# Fitting a minibinder to a viral Rpb5-like protein

How can a binder cover exposed hydrocarbon while accommodating the charges around it? This site poses that problem with a largely helical surface where isoleucines and a proline lie among lysines, an arginine and an aspartate. The target is the RNA polymerase subunit H/Rpb5 C-terminal domain-containing protein of Virus NIOZ-UU159.

Target sequence: MIYKQIKQNINKMEIDNVIQNIKEMLVERGENIDEFSEHEQDIDREEFYNDDKVIEFHTNNSTIIFALTKTLRVSIIDLLKKNKSNIDNFVNSYNGKYNIILIFNNDILTTPTIAQLNIIDKILQKKKGMLQFFQIKELQFNPMRHELVPPHRKLSSDEATEIMQTYLIKSKLQLPLILKNDVIAKWLGVKQGEIIEITRYENSSGKSYYYRCCI

Starting 72-residue minibinder: SEREAREERMRELLEQILANIDWPDADKQDLLEMFEGSSEDDKRDIIVEMIEQYSGYESQLFIDIREEIEEM

Nothing here is measured: all structures and effects on binding are computed. Each design mutates the reference, meaning the best binder so far. Mutated residues always belong to the binder, and their contact partners to the target.

## Design 1

What follows from aspartate in place of Glu49 and asparagine in place of Gln53, both in helix 3?

Prediction: The design ranks far worse. In the reference, both residues hydrogen-bond to target Asn118, and Glu49 forms a salt bridge with Lys122. Each mutation keeps the functional group but removes a methylene, so lost reach is a plausible cause, though the model cannot place this variant reliably.

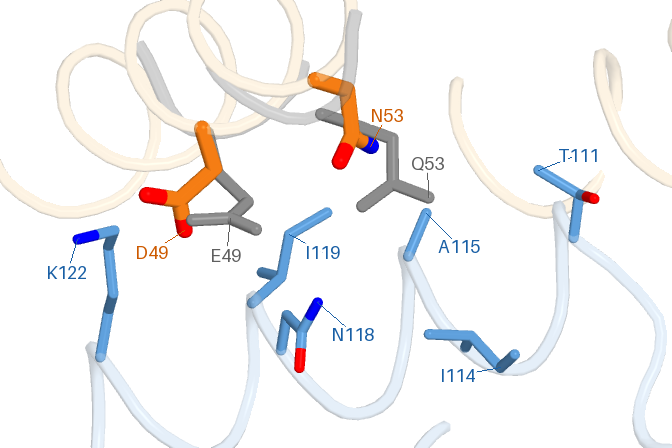
Asp49 and Asn53 (orange) overlaid on the earlier pose with the old side chains (gray), near target Ala115, Asn118, Ile119 and Lys122 (blue). The close-ups each come from a single predicted structure, whose polar contacts are dashed; the text goes by what most predictions agree on, which may be fewer bonds.

## Design 2

How does the binder fare with serine in place of Asp27 in helix 2, plus methionine in place of Ile46 and aspartate in place of Glu52 in helix 3?

Prediction: It is less likely to bind, by the model. Originally, Asp27 rests against target Pro112, Ile46 meets Ile119, and Glu52 pairs with Lys122. With no dependable pose for the variant, the loss cannot be traced to any one contact.

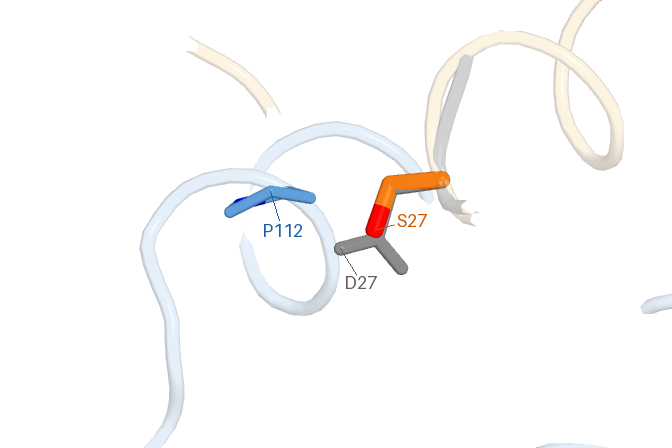
Serine in place of Asp27, overlaid on the earlier pose beside target Pro112.

## Design 3

What does methionine in place of Leu31 do in helix 2?

Prediction: It is predicted to strengthen binding, and this design becomes the reference. Leucine only grazes target Gln116 and Ile119, whereas methionine settles against Ile119. Its longer, unbranched chain probably reaches that hydrophobic surface more easily.

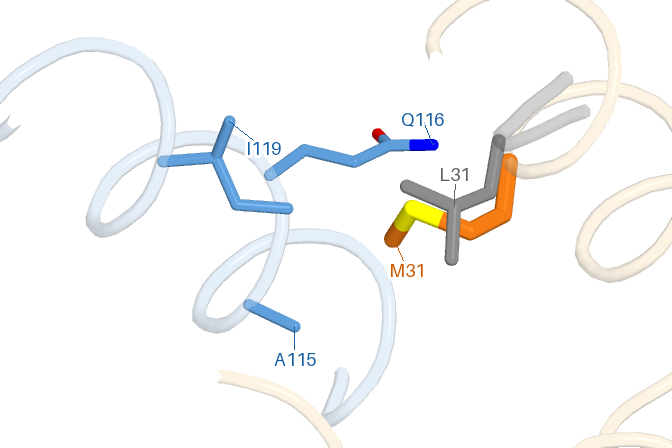
Methionine in place of Leu31, with target Ala115, Gln116 and Ile119.

## Design 4

What about leucine in place of Met31 and aspartate in place of Gly37 in helix 2, with glutamate in place of Asp41 in helix 3?

Prediction: The design ranks worse. Glu41 gains a salt bridge to target Lys126, and binder Glu52 one to Lys122, while position 37 stays marginal. Leu31, however, gives up the close fit against Ile119. Given design 3, that loss may outweigh the added charge pairs.

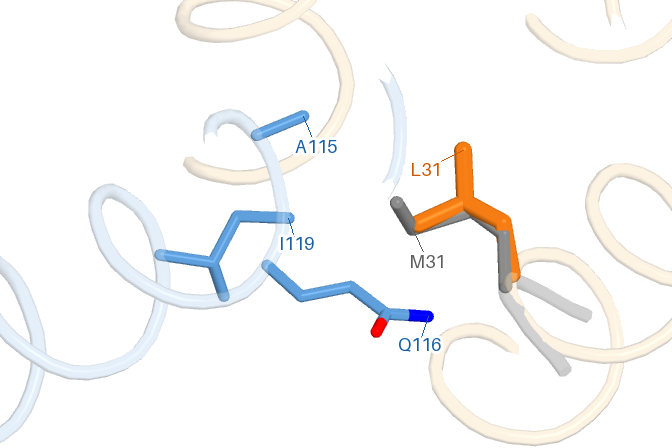
Leucine in place of Met31, with target Ala115, Gln116 and Ile119.

## Design 5

How does helix 3 respond to serine in place of Glu49 and arginine in place of Tyr54?

Prediction: The predicted effect is negative. Ser49 still touches target Lys122 but loses glutamate's hydrogen bond to Asn118 and its contact with Ile119, suggesting it is too short. Arg54 finds no lasting partner where tyrosine brushed Thr111, and binder Gln53 shifts from Thr111 to Asn118, so either mutation could contribute.

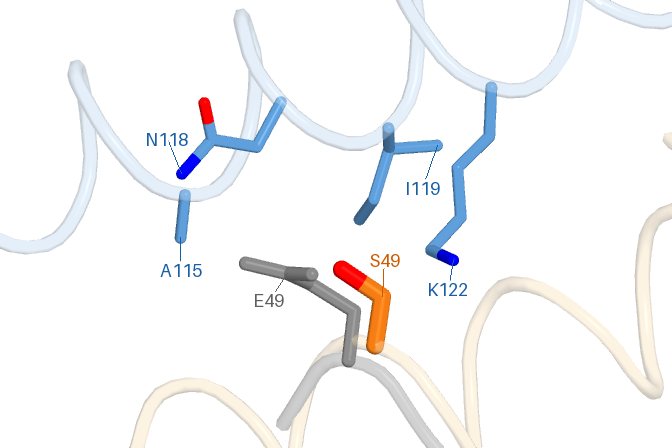
Serine in place of Glu49, with target Ala115, Asn118, Ile119 and Lys122.

## Design 6

Suppose helix 2 carries phenylalanine in place of Asp27, leucine in place of Asp30 and tyrosine in place of Met34. What results?

Prediction: The combination is predicted to weaken binding greatly. Leucine cannot keep Asp30's salt bridge to target Lys81, and a rigid ring may not fit where Met34 nestles among Lys84, Gln116, Ile119 and Ile120. No trustworthy pose emerges to test these explanations.

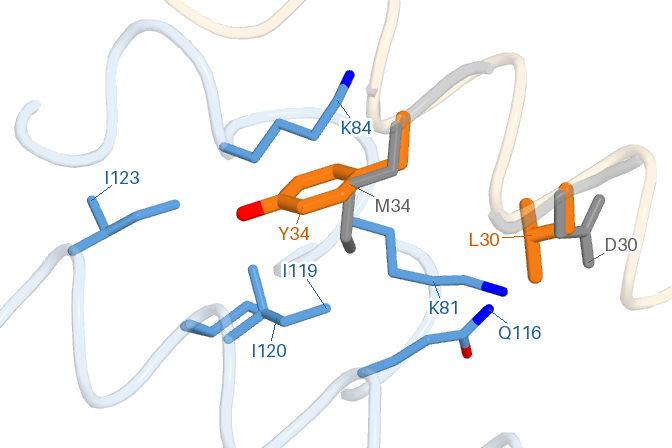
Tyr34 and Leu30 overlaid on the earlier pose, near target Lys81, Lys84, Gln116 and Ile119.

## Design 7

Does alanine in place of Ser38, in the loop between helices 2 and 3, matter?

Prediction: The design ranks about the same, and the reference stays. Either side chain only skims target Lys84, so the hydroxyl seems dispensable. Elsewhere, binder Asp42 gains contact with Ile123, while binder Gln53 loses a hydrogen bond to the backbone of Thr111.

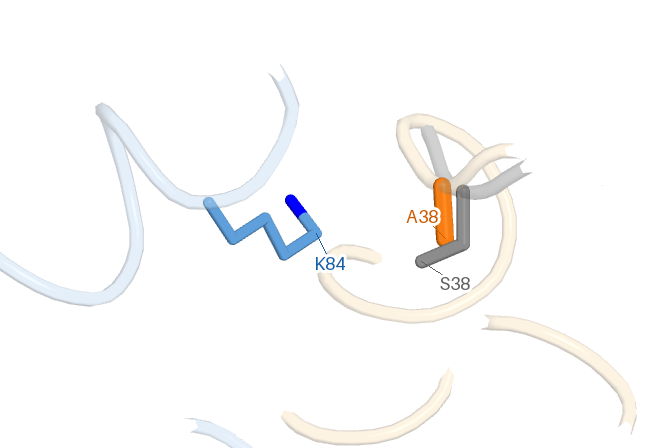
Alanine in place of Ser38, beside target Lys84.

## Design 8

What comes of lysine in place of Met31, serine in place of Gly37 and aspartate in place of Glu52?

Prediction: The design is far less likely to bind, by the model. Gly37 and Glu52 hardly engage the target in the reference, whereas Met31 lies against Ile119. A charge beside that hydrocarbon is the likeliest culprit, although the new pose is uncertain.

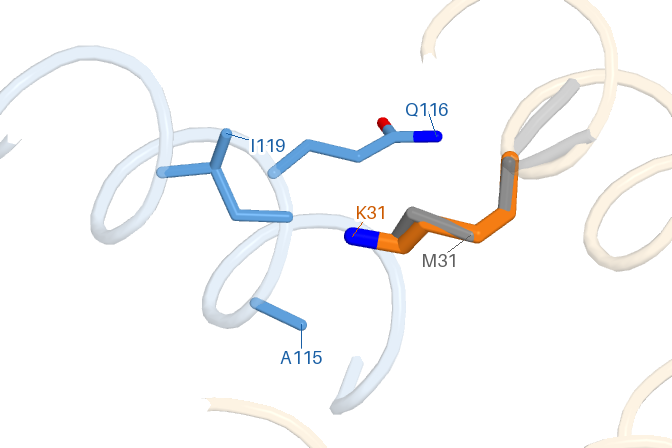
Lysine in place of Met31, overlaid on the earlier pose near target Ala115, Gln116 and Ile119.

## Design 9

What happens with asparagine in place of Asp27 and, in helix 3, lysine in place of Asp42?

Prediction: The pair is predicted to diminish binding sharply. Asp42 forms a salt bridge with target Lys126, so reversing its charge could introduce repulsion. Asn27 also removes a charge beside Pro112. The variant has no reliable placement, and the effects cannot be separated.

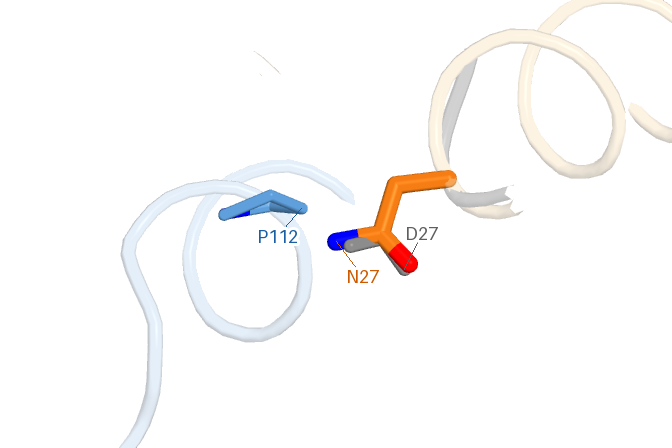
Asparagine in place of Asp27, overlaid on the earlier pose beside target Pro112.

## Design 10

How do lysine in place of Ile46 and arginine in place of Glu52 compare with the reference?

Prediction: The design ranks far worse. Ile46 loses its hydrophobic match to target Ile119, and both mutations add positive charge facing a lysine-rich helix. Either could explain why the model finds no convincing arrangement.

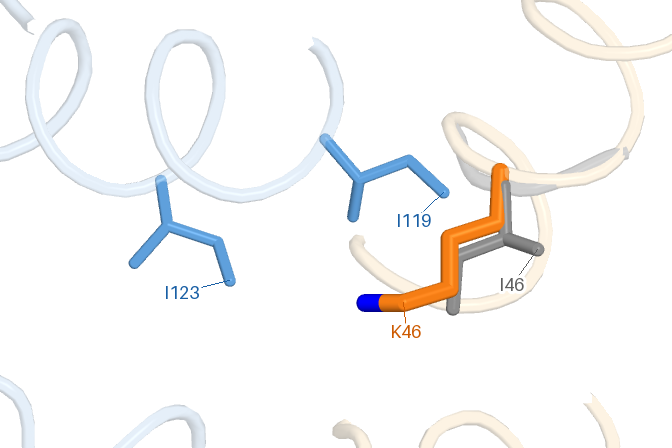
Lysine in place of Ile46, overlaid on the earlier pose near target Ile119 and Ile123.

## Design 11

What is the effect of arginine in place of Gly37 and methionine in place of Glu52?

Prediction: They are predicted to weaken binding. Arg37 merely brushes target Ser85, Met52 loses glutamate's faint contact with Lys122, and binder Gln53 comes off Thr111. These small changes explain little, though a less negative binder may suit this basic surface less well.

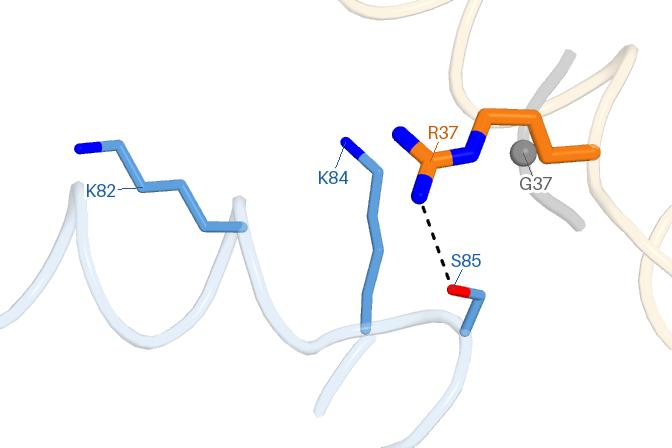
Arginine in place of Gly37, with target Lys82, Lys84 and Ser85.

## Design 12

What does tyrosine in place of Asp27 do alone?

Prediction: The predicted effect is strongly negative. Aspartate sits against target Pro112, while the tyrosine variant cannot be positioned with confidence. Bulk may matter, but the designs carrying serine or asparagine here also rank lower, so the missing negative charge is a possible common cause.

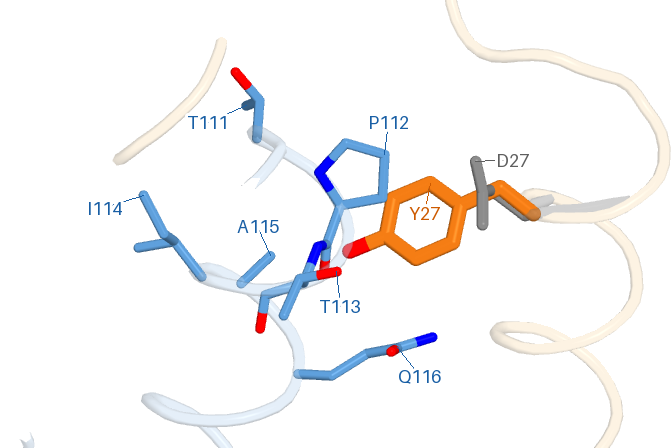
Tyrosine in place of Asp27, overlaid on the earlier pose along target Thr111 through Gln116.

## Design 13

What follows from tryptophan in place of Glu33 in helix 2 and isoleucine in place of Asp45 in helix 3?

Prediction: The pair is predicted to boost binding greatly, and both mutations enter the reference. Glu33 scarcely reaches target Lys84, but tryptophan spreads over Ile77, Leu80, Lys81 and Ser85 and hydrogen-bonds to Ser85. Ile45 keeps contact with Lys122 and trades a salt bridge to Lys126 for packing against Ile123. Burying more hydrocarbon probably helps, though neither mutation is tested alone.

Other binder residues adjust. Asp27 and Asp30 now pair with target Arg73, Asp30 leaves Lys81, and Met34 leaves Lys84 and Ile119.

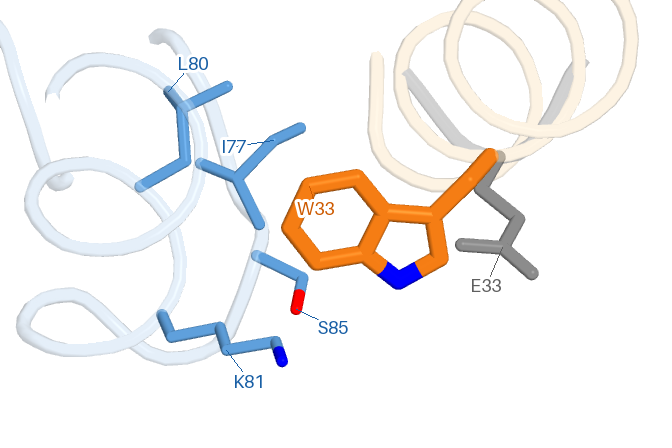
Tryptophan in place of Glu33, with the old binder overlaid on the new pose, near target Ile77, Leu80, Lys81 and Ser85.

## Design 14

How does the binder fare with tyrosine in place of Met31, proline in place of Met34 and aspartate in place of Glu49?

Prediction: It ranks far worse. In the reference, Met31 and Glu49 both meet target Ile119, and Met34 lies against Leu80, Ile87 and Gln116. Proline probably disrupts helix 2, while tyrosine adds bulk and aspartate shortens reach. The pose is too uncertain to apportion the loss.

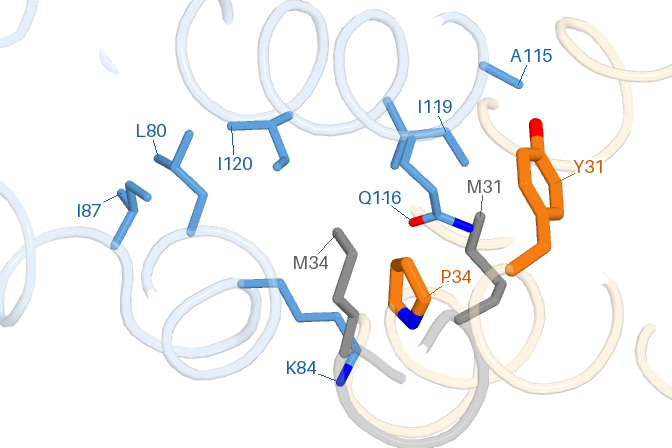
Proline in place of Met34 and tyrosine in place of Met31, with target Leu80, Ile87, Gln116 and Ile119.

## Design 15

What about glutamate in place of Ala26 in helix 2, together with alanine in place of Ser38 and asparagine in place of Asp42?

Prediction: The design is more likely to bind, by the model, and becomes the reference. Glu26 forms a salt bridge with target Arg73, which alanine hardly reaches. Asp42 pairs with Lys126 but lies near the like-charged Asp88. Asparagine gives up that bridge, hydrogen-bonds to Asp88 and stays against Ile123. Binder Ser39 adds a backbone hydrogen bond to Asp88, while Ala38 remains peripheral.

Better charge matching plausibly outweighs the loss of binder Trp33's hydrogen bond to Ser85 and binder Met34's contact with Leu80, but no single mutation can take the credit.

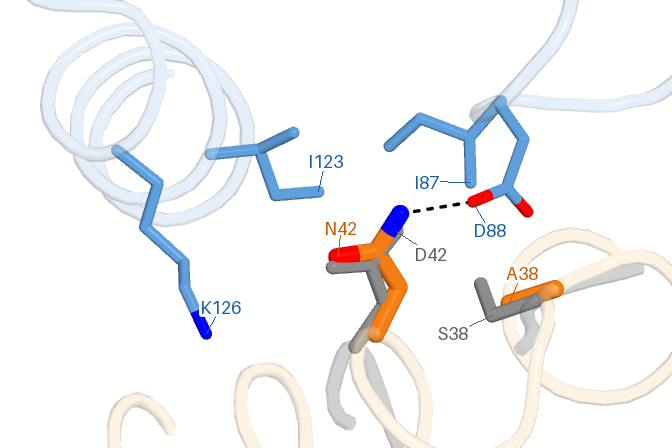
Asparagine in place of Asp42 and alanine in place of Ser38, with target Ile87, Asp88, Ile123 and Lys126.

## What this target wants

Design 15 is the best overall and ranks far better than the start, with a confidently predicted interface. It carries forward Glu26, Met31, Trp33, Ala38, Asn42 and Ile45.

Final sequence: SEREAREERMRELLEQILANIDWPDEDKQDMLWMFEGASEDNKRIIIVEMIEQYSGYESQLFIDIREEIEEM

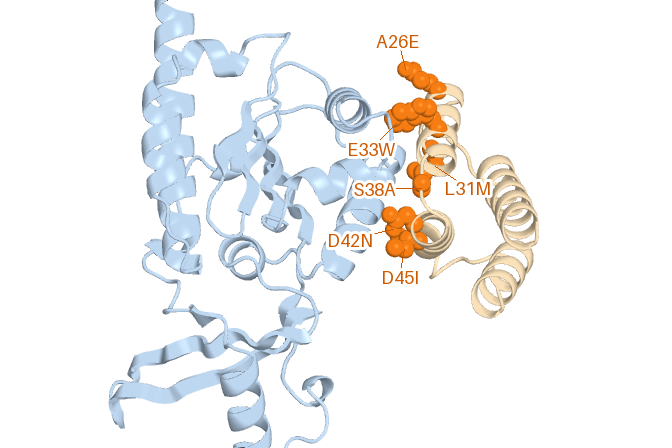
The final complex, with the target pale blue, the binder pale orange and side chains that differ from the start as orange spheres.

The predictions favor a hydrophobic center: binder Met31 and Ile46 against target Ile119, flexible Met34 against Ile87, a large aromatic at 33 over Leu80 and Lys81, and an aliphatic side chain at 45 beside Ile123. Only Met31's benefit is shown in isolation.

Around that center, they favor polar groups matched to their neighbors: acids at binder positions 26, 27 and 30 for target Arg73, a neutral amide at 42 beside Asp88, and the reach of binder Glu49 and Gln53 toward Lys122 and Ala115.

They disfavor tyrosine at binder position 27. Judging from combined mutations, they also disfavor shorter side chains at 49 and 53, lysine at 31, 42 or 46, and proline or tyrosine at 34.